The target is a glyoxalase/bleomycin resistance protein/dioxygenase from Pirellulaceae.

Target sequence: MDLKNTGYDVAYDHIGIPTIHPSEGEVYQADISAHVYRVGTDGLRIEKIRFDTDAPFPQDVKTRPHIAFKVDDLAEAIFGKQIVMPPTEFKPGIQFAFVDIEGTLIEFFKIG

Starting minibinder: PKEKTLILTLDSGEEQIIELRKIEDGVESKLRGFDPFLAKTESDKKKFIEFLRELMDTIVEMLQ

Computed backbone of the complex, before any changes:
Amino acid sequence: MDLKNTGYDVAYDHIGIPTIHPSEGEVYQADISAHVYRVGTDGLRIEKIRFDTDAPFPQDVKTRPHIAFKVDDLAEAIFGKQIVMPPTEFKPGIQFAFVDIEGTLIEFFKIG
Amino acid sequence: PKEKTLILTLDSGEEQIIELRKIEDGVESKLRGFDPFLAKTESDKKKFIEFLRELMDTIVEMLQ
Repeated sequence: MDLKNTGYDVAYDHIGIPTIHPSEGEVYQADISAHVYRVGTDGLRIEKIRFDTDAPFPQDVKTRPHIAFKVDDLAEAIFGKQIVMPPTEFKPGIQFAFVDIEGTLIEFFKIG
Repeated sequence: PKEKTLILTLDSGEEQIIELRKIEDGVESKLRGFDPFLAKTESDKKKFIEFLRELMDTIVEMLQ
């Protein structure tokens, strides 16, 4: 099974779990100033994320587990939600936002 | 826990199922119908958020 279910209009992308502990085989991603290690083999993409101390994210993003979804319309996805991080372009053509929905941290990102 | 199945049942009766299994270096998962926008009623939205919280808590526990 792919990381995404077939038939979604909006695509689950990953669960991110912040950590301070290095993992053997983690890969540094300079555009988000963090080391990322995928902890699964199939199904849901689950990542341990070890942020640089100075990574340019709100503290909540650097310390709370989150679930990320790819969306077609970022403004629509975040409308009316409690904003943790407003739309921010970390990679050319890709905007990211984080919201809190009833105590759960959700990432939305849009390509294009 | 070494294995867990999480089931979300929407007001329509539609189910979204995630099967989790702890493996040596992570968590293996299988899923059907996992979409935050599928839950459109306020009741379904609350169920979905609780489901996500349980999912994250389970994965964190399996990775300890």

Every structure and binding outcome here is a computational prediction, and none comes from an assay.

Does L31→R confer improved recognition of the target?

Prediction: No; recognition is about the same. On the binder's third strand, L31 rests against target L44, which arginine only grazes. The binder shifts, and its P36 leaves target F69. These losses carry no evident cost, but without a gain the starting design remains the incumbent, the best design so far.

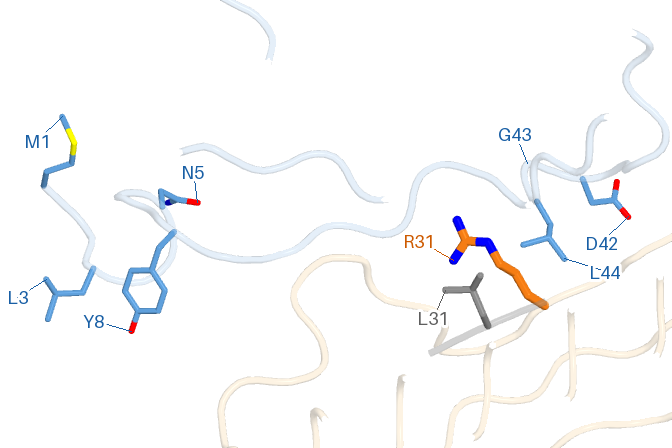
L31→R near target D42, G43 and L44, with the old side chain gray, the new one orange and target residues blue. In every panel, a dashed line is a polar contact in that particular model; the text counts only contacts that most of the models share.

Suppose there is budget only for variants that improve binding. Does I49→N + L63→Y qualify?

Prediction: It doesn't; computed binding goes down. In the incumbent's helix, I49 meets target I101 and L63 meets target V39. The variant cannot be placed reliably on the target, so its contacts are unknown. A polar amide or a bulky ring may suit these hydrophobic spots poorly, but the effects cannot be separated.

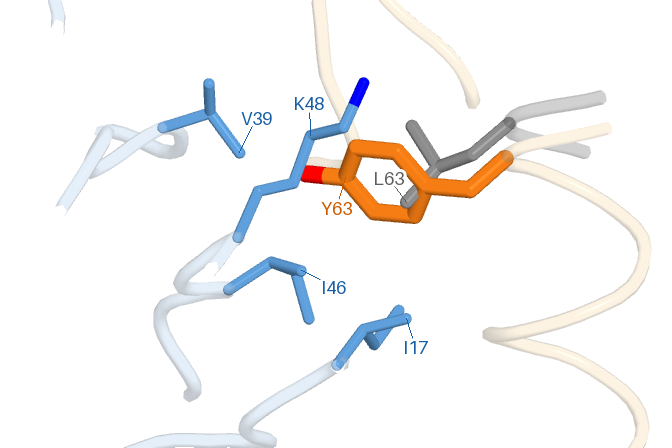
L63→Y with target I17, V39, I46 and K48.

Does the F37→N variant gain or lose affinity for the target?

Prediction: It gains a great deal of modelled affinity. In the binder's loop, F37 lies against target V10 and V71, whereas asparagine hydrogen-bonds to the backbone of V10. The binder repositions, giving up the backbone bond between its V27 and target V39. This target strand seems to offer a backbone polar group that an amide can satisfy and a phenyl ring cannot. The variant becomes the incumbent.

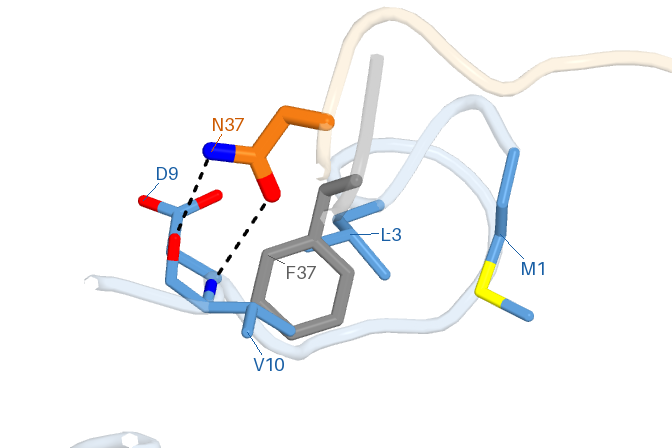
F37→N near target D9 and V10, with the old binder laid onto the new pose.

Does N37→S + R53→K outperform the incumbent at binding?

Prediction: No, it is expected to underperform. Serine, perhaps too short, drops the loop's bond to target V10. On the binder's helix, R53 hydrogen-bonds to target T104 and the backbone of E102, while lysine keeps the charge but only brushes T104. Binder V27 gains backbone bonds to target V39 and T41, apparently too little compensation.

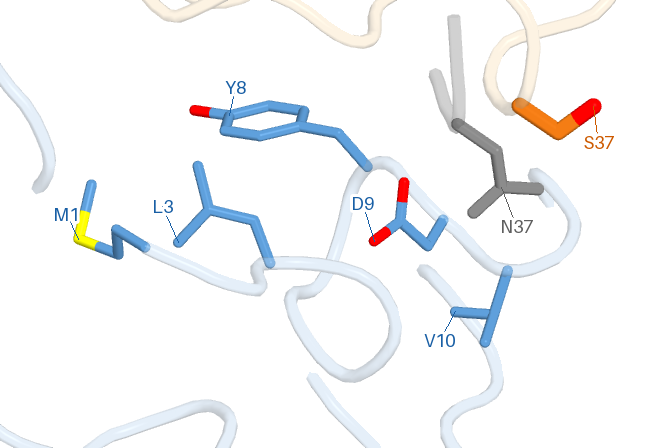
N37→S with target Y8, D9 and V10.

How should S29→R be ranked against the incumbent in binding the target?

Prediction: Far below it. On the binder's third strand, S29 touches target L44 and hydrogen-bonds to its backbone. Arginine does the same and also engages target V39, but the binder moves. Its loop loses the contacts of F34 with target Y12 and P36 with target F69, and the bond from N37 to target V10. The long side chain probably gains locally at the loop's expense.

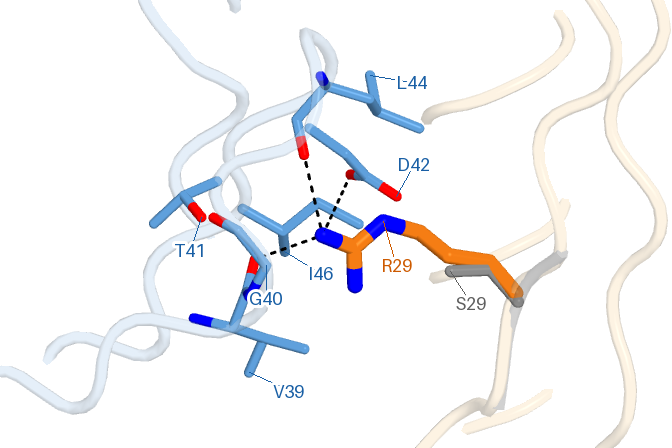
S29→R near target V39 and L44, with the old binder laid onto the new pose.

Does A39→V + M62→F improve recognition of the target?

Prediction: No, modelled recognition worsens. Neither binder position, 39 in the loop or 62 in the helix, holds a lasting contact with the target before or after. Binder F34 does lose touch with target L44, but the contacts do not reveal which mutation is responsible.

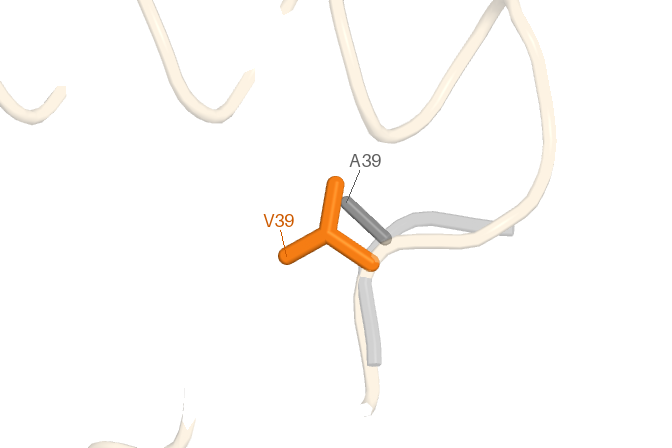
A39→V, with the old binder laid onto the new pose and no target residue close enough to draw.

If only better binders earn a place in the budget, does N37→S + Q64→E qualify?

Prediction: It doesn't; expected binding falls. The binder's last residue stays free of the target as glutamine or glutamate. Serine again forfeits the bond to target V10, and binder I49 parts from target I101. Both serine variants fare worse, which suggests that the asparagine matters, although neither tests serine alone.

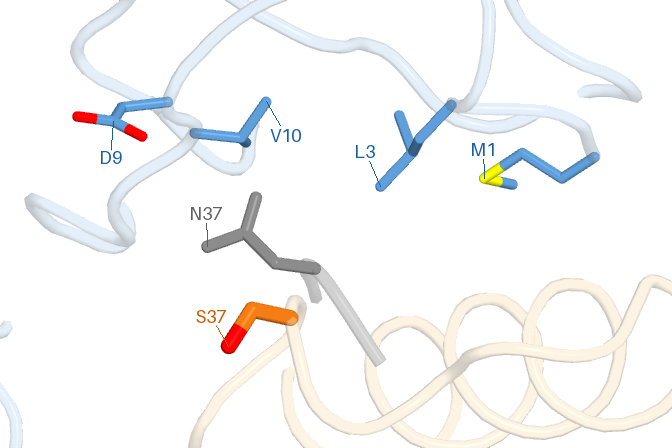
N37→S with target M1, L3, D9 and V10.

Does A39→V by itself gain or lose affinity?

Prediction: It loses computed affinity. Neither side chain at this loop position engages the target consistently, and the only contact change is that binder I49 reaches target M1, which does not explain the loss. Branched valine may restrict the loop's shape. This mutation could therefore account for the earlier decline without M62→F.

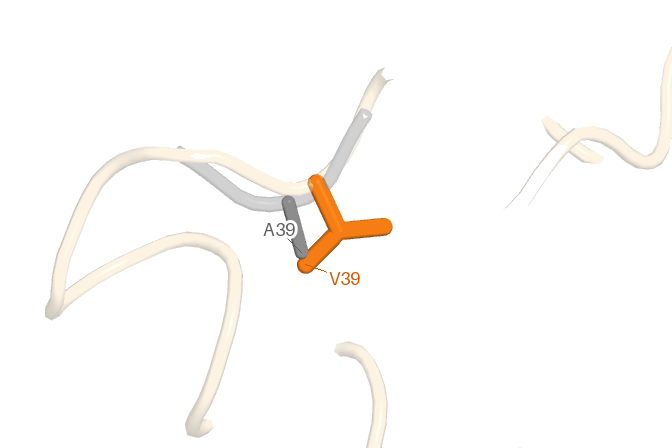
A39→V in an overlay of the old binder on the new pose, with no target residue in drawing range.

Does R53→L outperform the incumbent?

Prediction: No, it underperforms in modelled binding. Leucine replaces the helix's hydrogen bonds to target E102 and T104 with nonpolar contact against M1 and T104. As the binder shifts, its P36 and F48 reach target Y12, its V27 leaves target I46, and its S29 trades target L44 for a bond to T41. Added hydrophobic contact seems a poor substitute for the arginine's polar links.

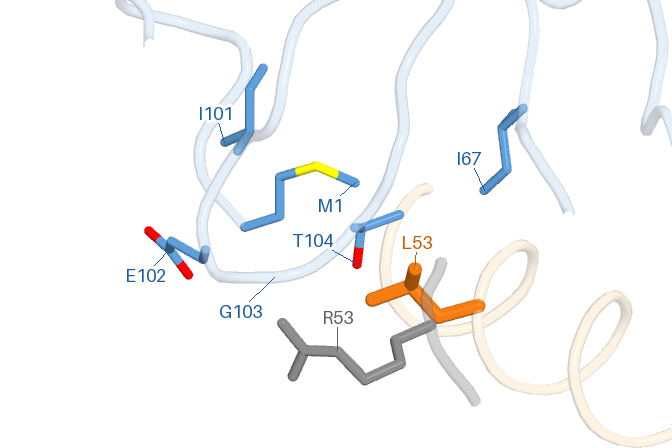
R53→L with target M1, E102 and T104.

Where does F34→D + P36→A rank against the incumbent?

Prediction: Below it. In the binder's loop, F34 covers target Y12 and L44, and P36 covers target V10 and F69. Neither replacement keeps a stable contact. The binder settles differently, picking up target M1, T6 and I15 but losing other contacts, including N37's bond to target V10. A carboxylate and a small methyl group probably match this hydrophobic patch poorly, though their shares are unknown.

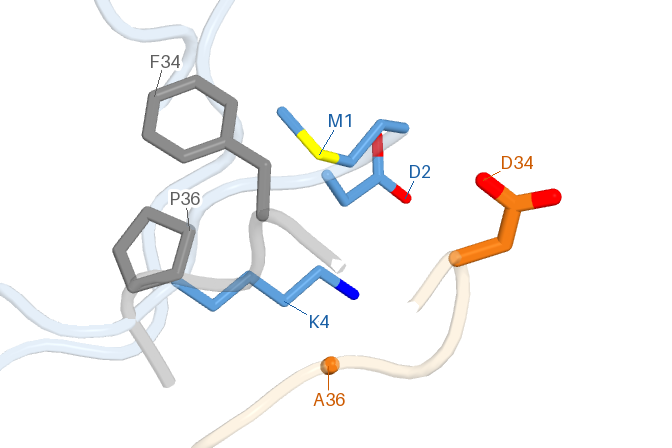
F34→D + P36→A near target M1, D2 and K4, with the old binder laid onto the new pose.

Does L31→V + L52→V confer improved recognition?

Prediction: Yes, computed recognition improves. On the third strand, V31 keeps leucine's contact with target L44. In the helix, V52 retains target I67 but lets go of F69. Meanwhile binder F34 reaches target I67, and binder M56 reaches target I15. Smaller side chains may let these other residues settle in, and valine generally suits strands, but neither mutation can claim the credit alone. Both pass into the new incumbent.

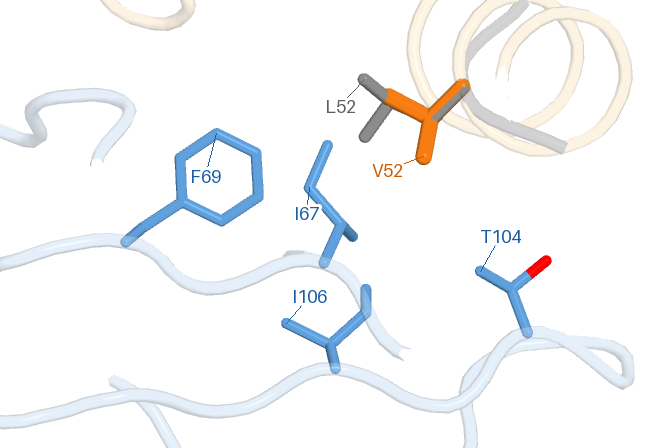
L52→V with target I67, F69, T104 and I106.

With a budget reserved for improved binding, does M56→I qualify?

Prediction: It qualifies; predicted binding goes up. Both side chains at this helix position nestle against target I15, P65, H66 and I67, so the contacts alone do not explain the gain. Isoleucine is less flexible than methionine and may fill the same space while giving up less freedom. The incumbent now carries I56.

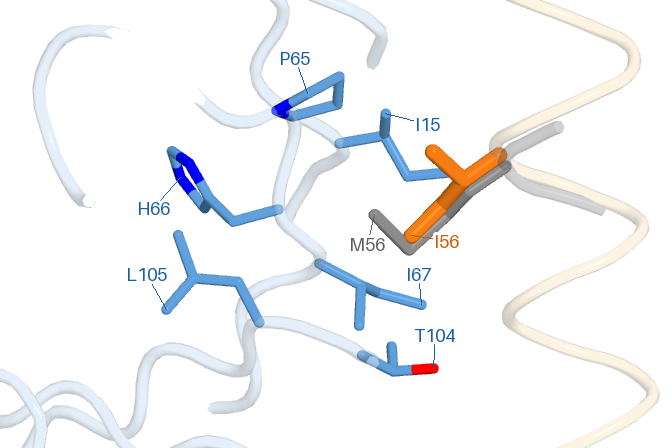
M56→I with target I15, P65, H66 and I67.

Does L38→F + R53→D gain or lose affinity for the target?

Prediction: It loses modelled affinity. Binder L38, in the loop, sits against target L3, which phenylalanine hardly reaches. In this incumbent, helix residue R53 only skims target T104, and so does aspartate. A poorer fit at L3 could be the cause, as could a negative charge in the neighborhood of target E102.

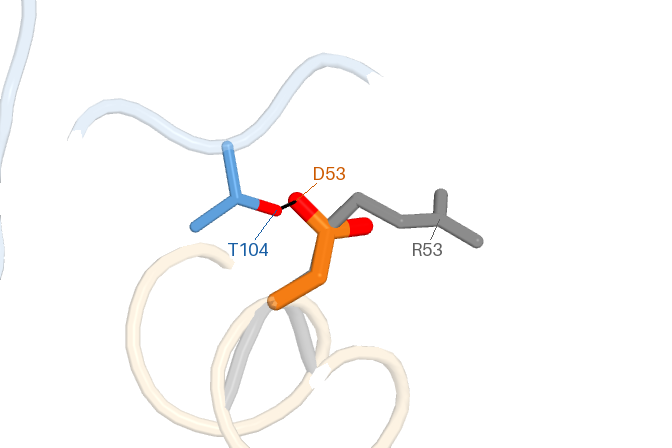
R53→D with target T104.

Does K45→G + V52→I outperform the incumbent at binding?

Prediction: Yes, it is expected to outperform. Both mutations lie in the helix. Isoleucine keeps target I67 and recovers F69, plausibly because it reaches one carbon farther than valine. K45 has no persistent partner, while glycine lightly touches target L3. Binder P36 also gains L3, although F34 slips from target L44 and N37 no longer rests against target V10. Either mutation may drive the improvement, and both join the incumbent.

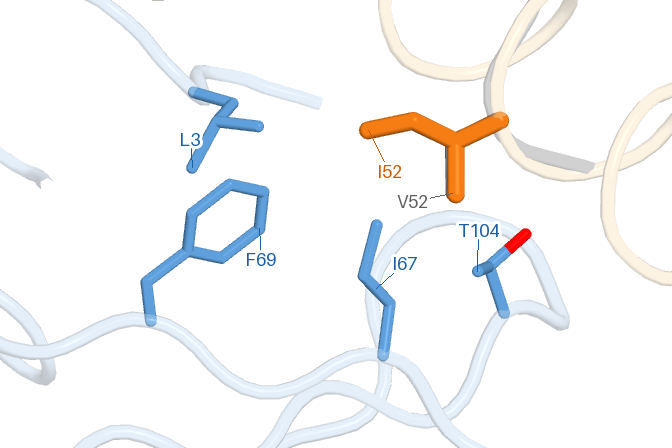
V52→I with target L3, I67, F69 and T104.

How should D25→Y + F34→M be ranked against the incumbent?

Prediction: Far below it. Binder loop position 25 makes only glancing contact with target Y37 and V39 either way. Methionine, however, loses F34's hold on target Y12 and I67, and binder P36 comes away from target L3, V10 and F69. New hydrogen bonds from binder Q16 to target Y12 and binder E28 to target T41 do not make up for this. The aromatic ring probably anchors the loop, though it is never replaced in isolation.

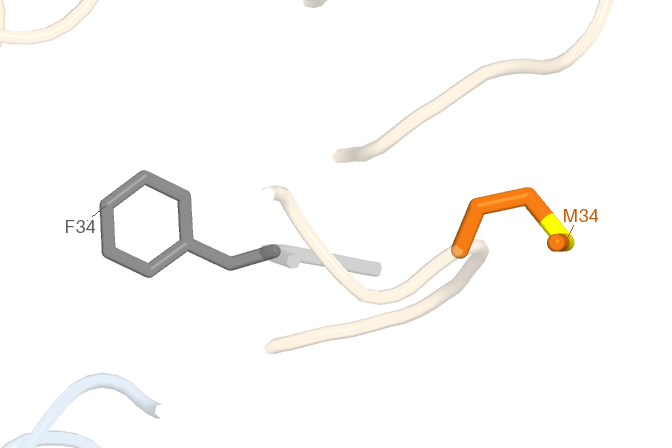
F34→M, with the old binder laid onto the new pose and no target residue near enough to show.

Does P36→W confer improved recognition of the target?

Prediction: No, predicted recognition worsens. The loop's proline fits against target L3, V10 and F69, while tryptophan spreads across Y12, L44, I67 and F69. Binder F34 loses target Y12 and I67, and binder I52 loses target F69, so the large ring appears to displace useful neighbors. A new salt bridge from binder K40 to target D9 and contact between binder L63 and target V39 do not rescue it.

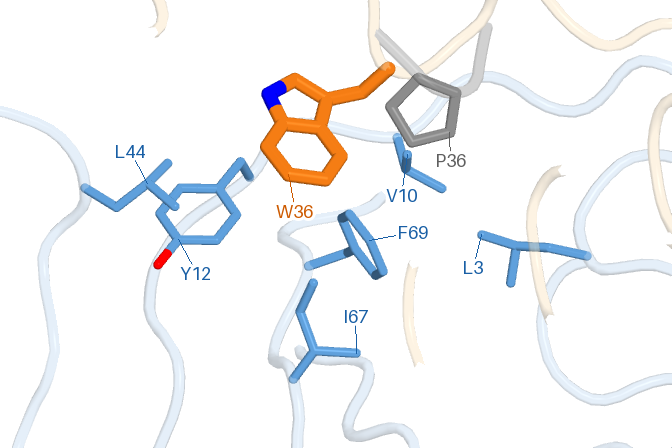
P36→W with target L3, V10, Y12, L44, I67 and F69.

The best design overall carries L31→V + F37→N + K45→G + L52→I + M56→I. Its predicted binding is far better than that of the start, and its interface is modelled with confidence.

Final sequence: PKEKTLILTLDSGEEQIIELRKIEDGVESKVRGFDPNLAKTESDGKKFIEFIRELIDTIVEMLQ

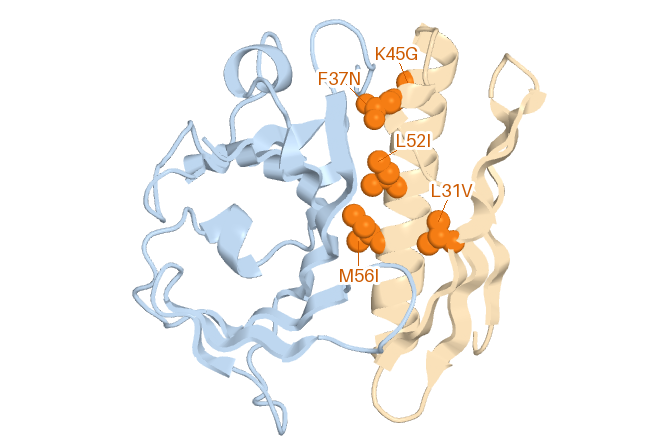
The final complex, with the target pale blue, the binder pale orange and side chains that differ from the start as orange spheres.

What, then, does this target want from a binder? The predictions favor aliphatic side chains along the helix: I52 against target I67 and F69, and I56 against target I15 and P65 through I67, supported by binder I49, L55, I59 and V60. They also favor keeping R53, which can hydrogen-bond to the backbone of target E102. On the binder's strands, I18 and V31 cover target L44, while a small S29 bonds to its backbone.

In the loop, the predictions favor aromatic F34 against target Y12 and I67, compact P36 against target L3, V10 and F69, and especially N37, which bonds to the backbone of target V10. They argue against arginine at binder position 29, tryptophan at 36, valine at 39 and leucine at 53, and, less directly, against replacing F34 or shortening N37. A larger side chain that reaches more of the target can still lower predicted binding when the loop loses its hold.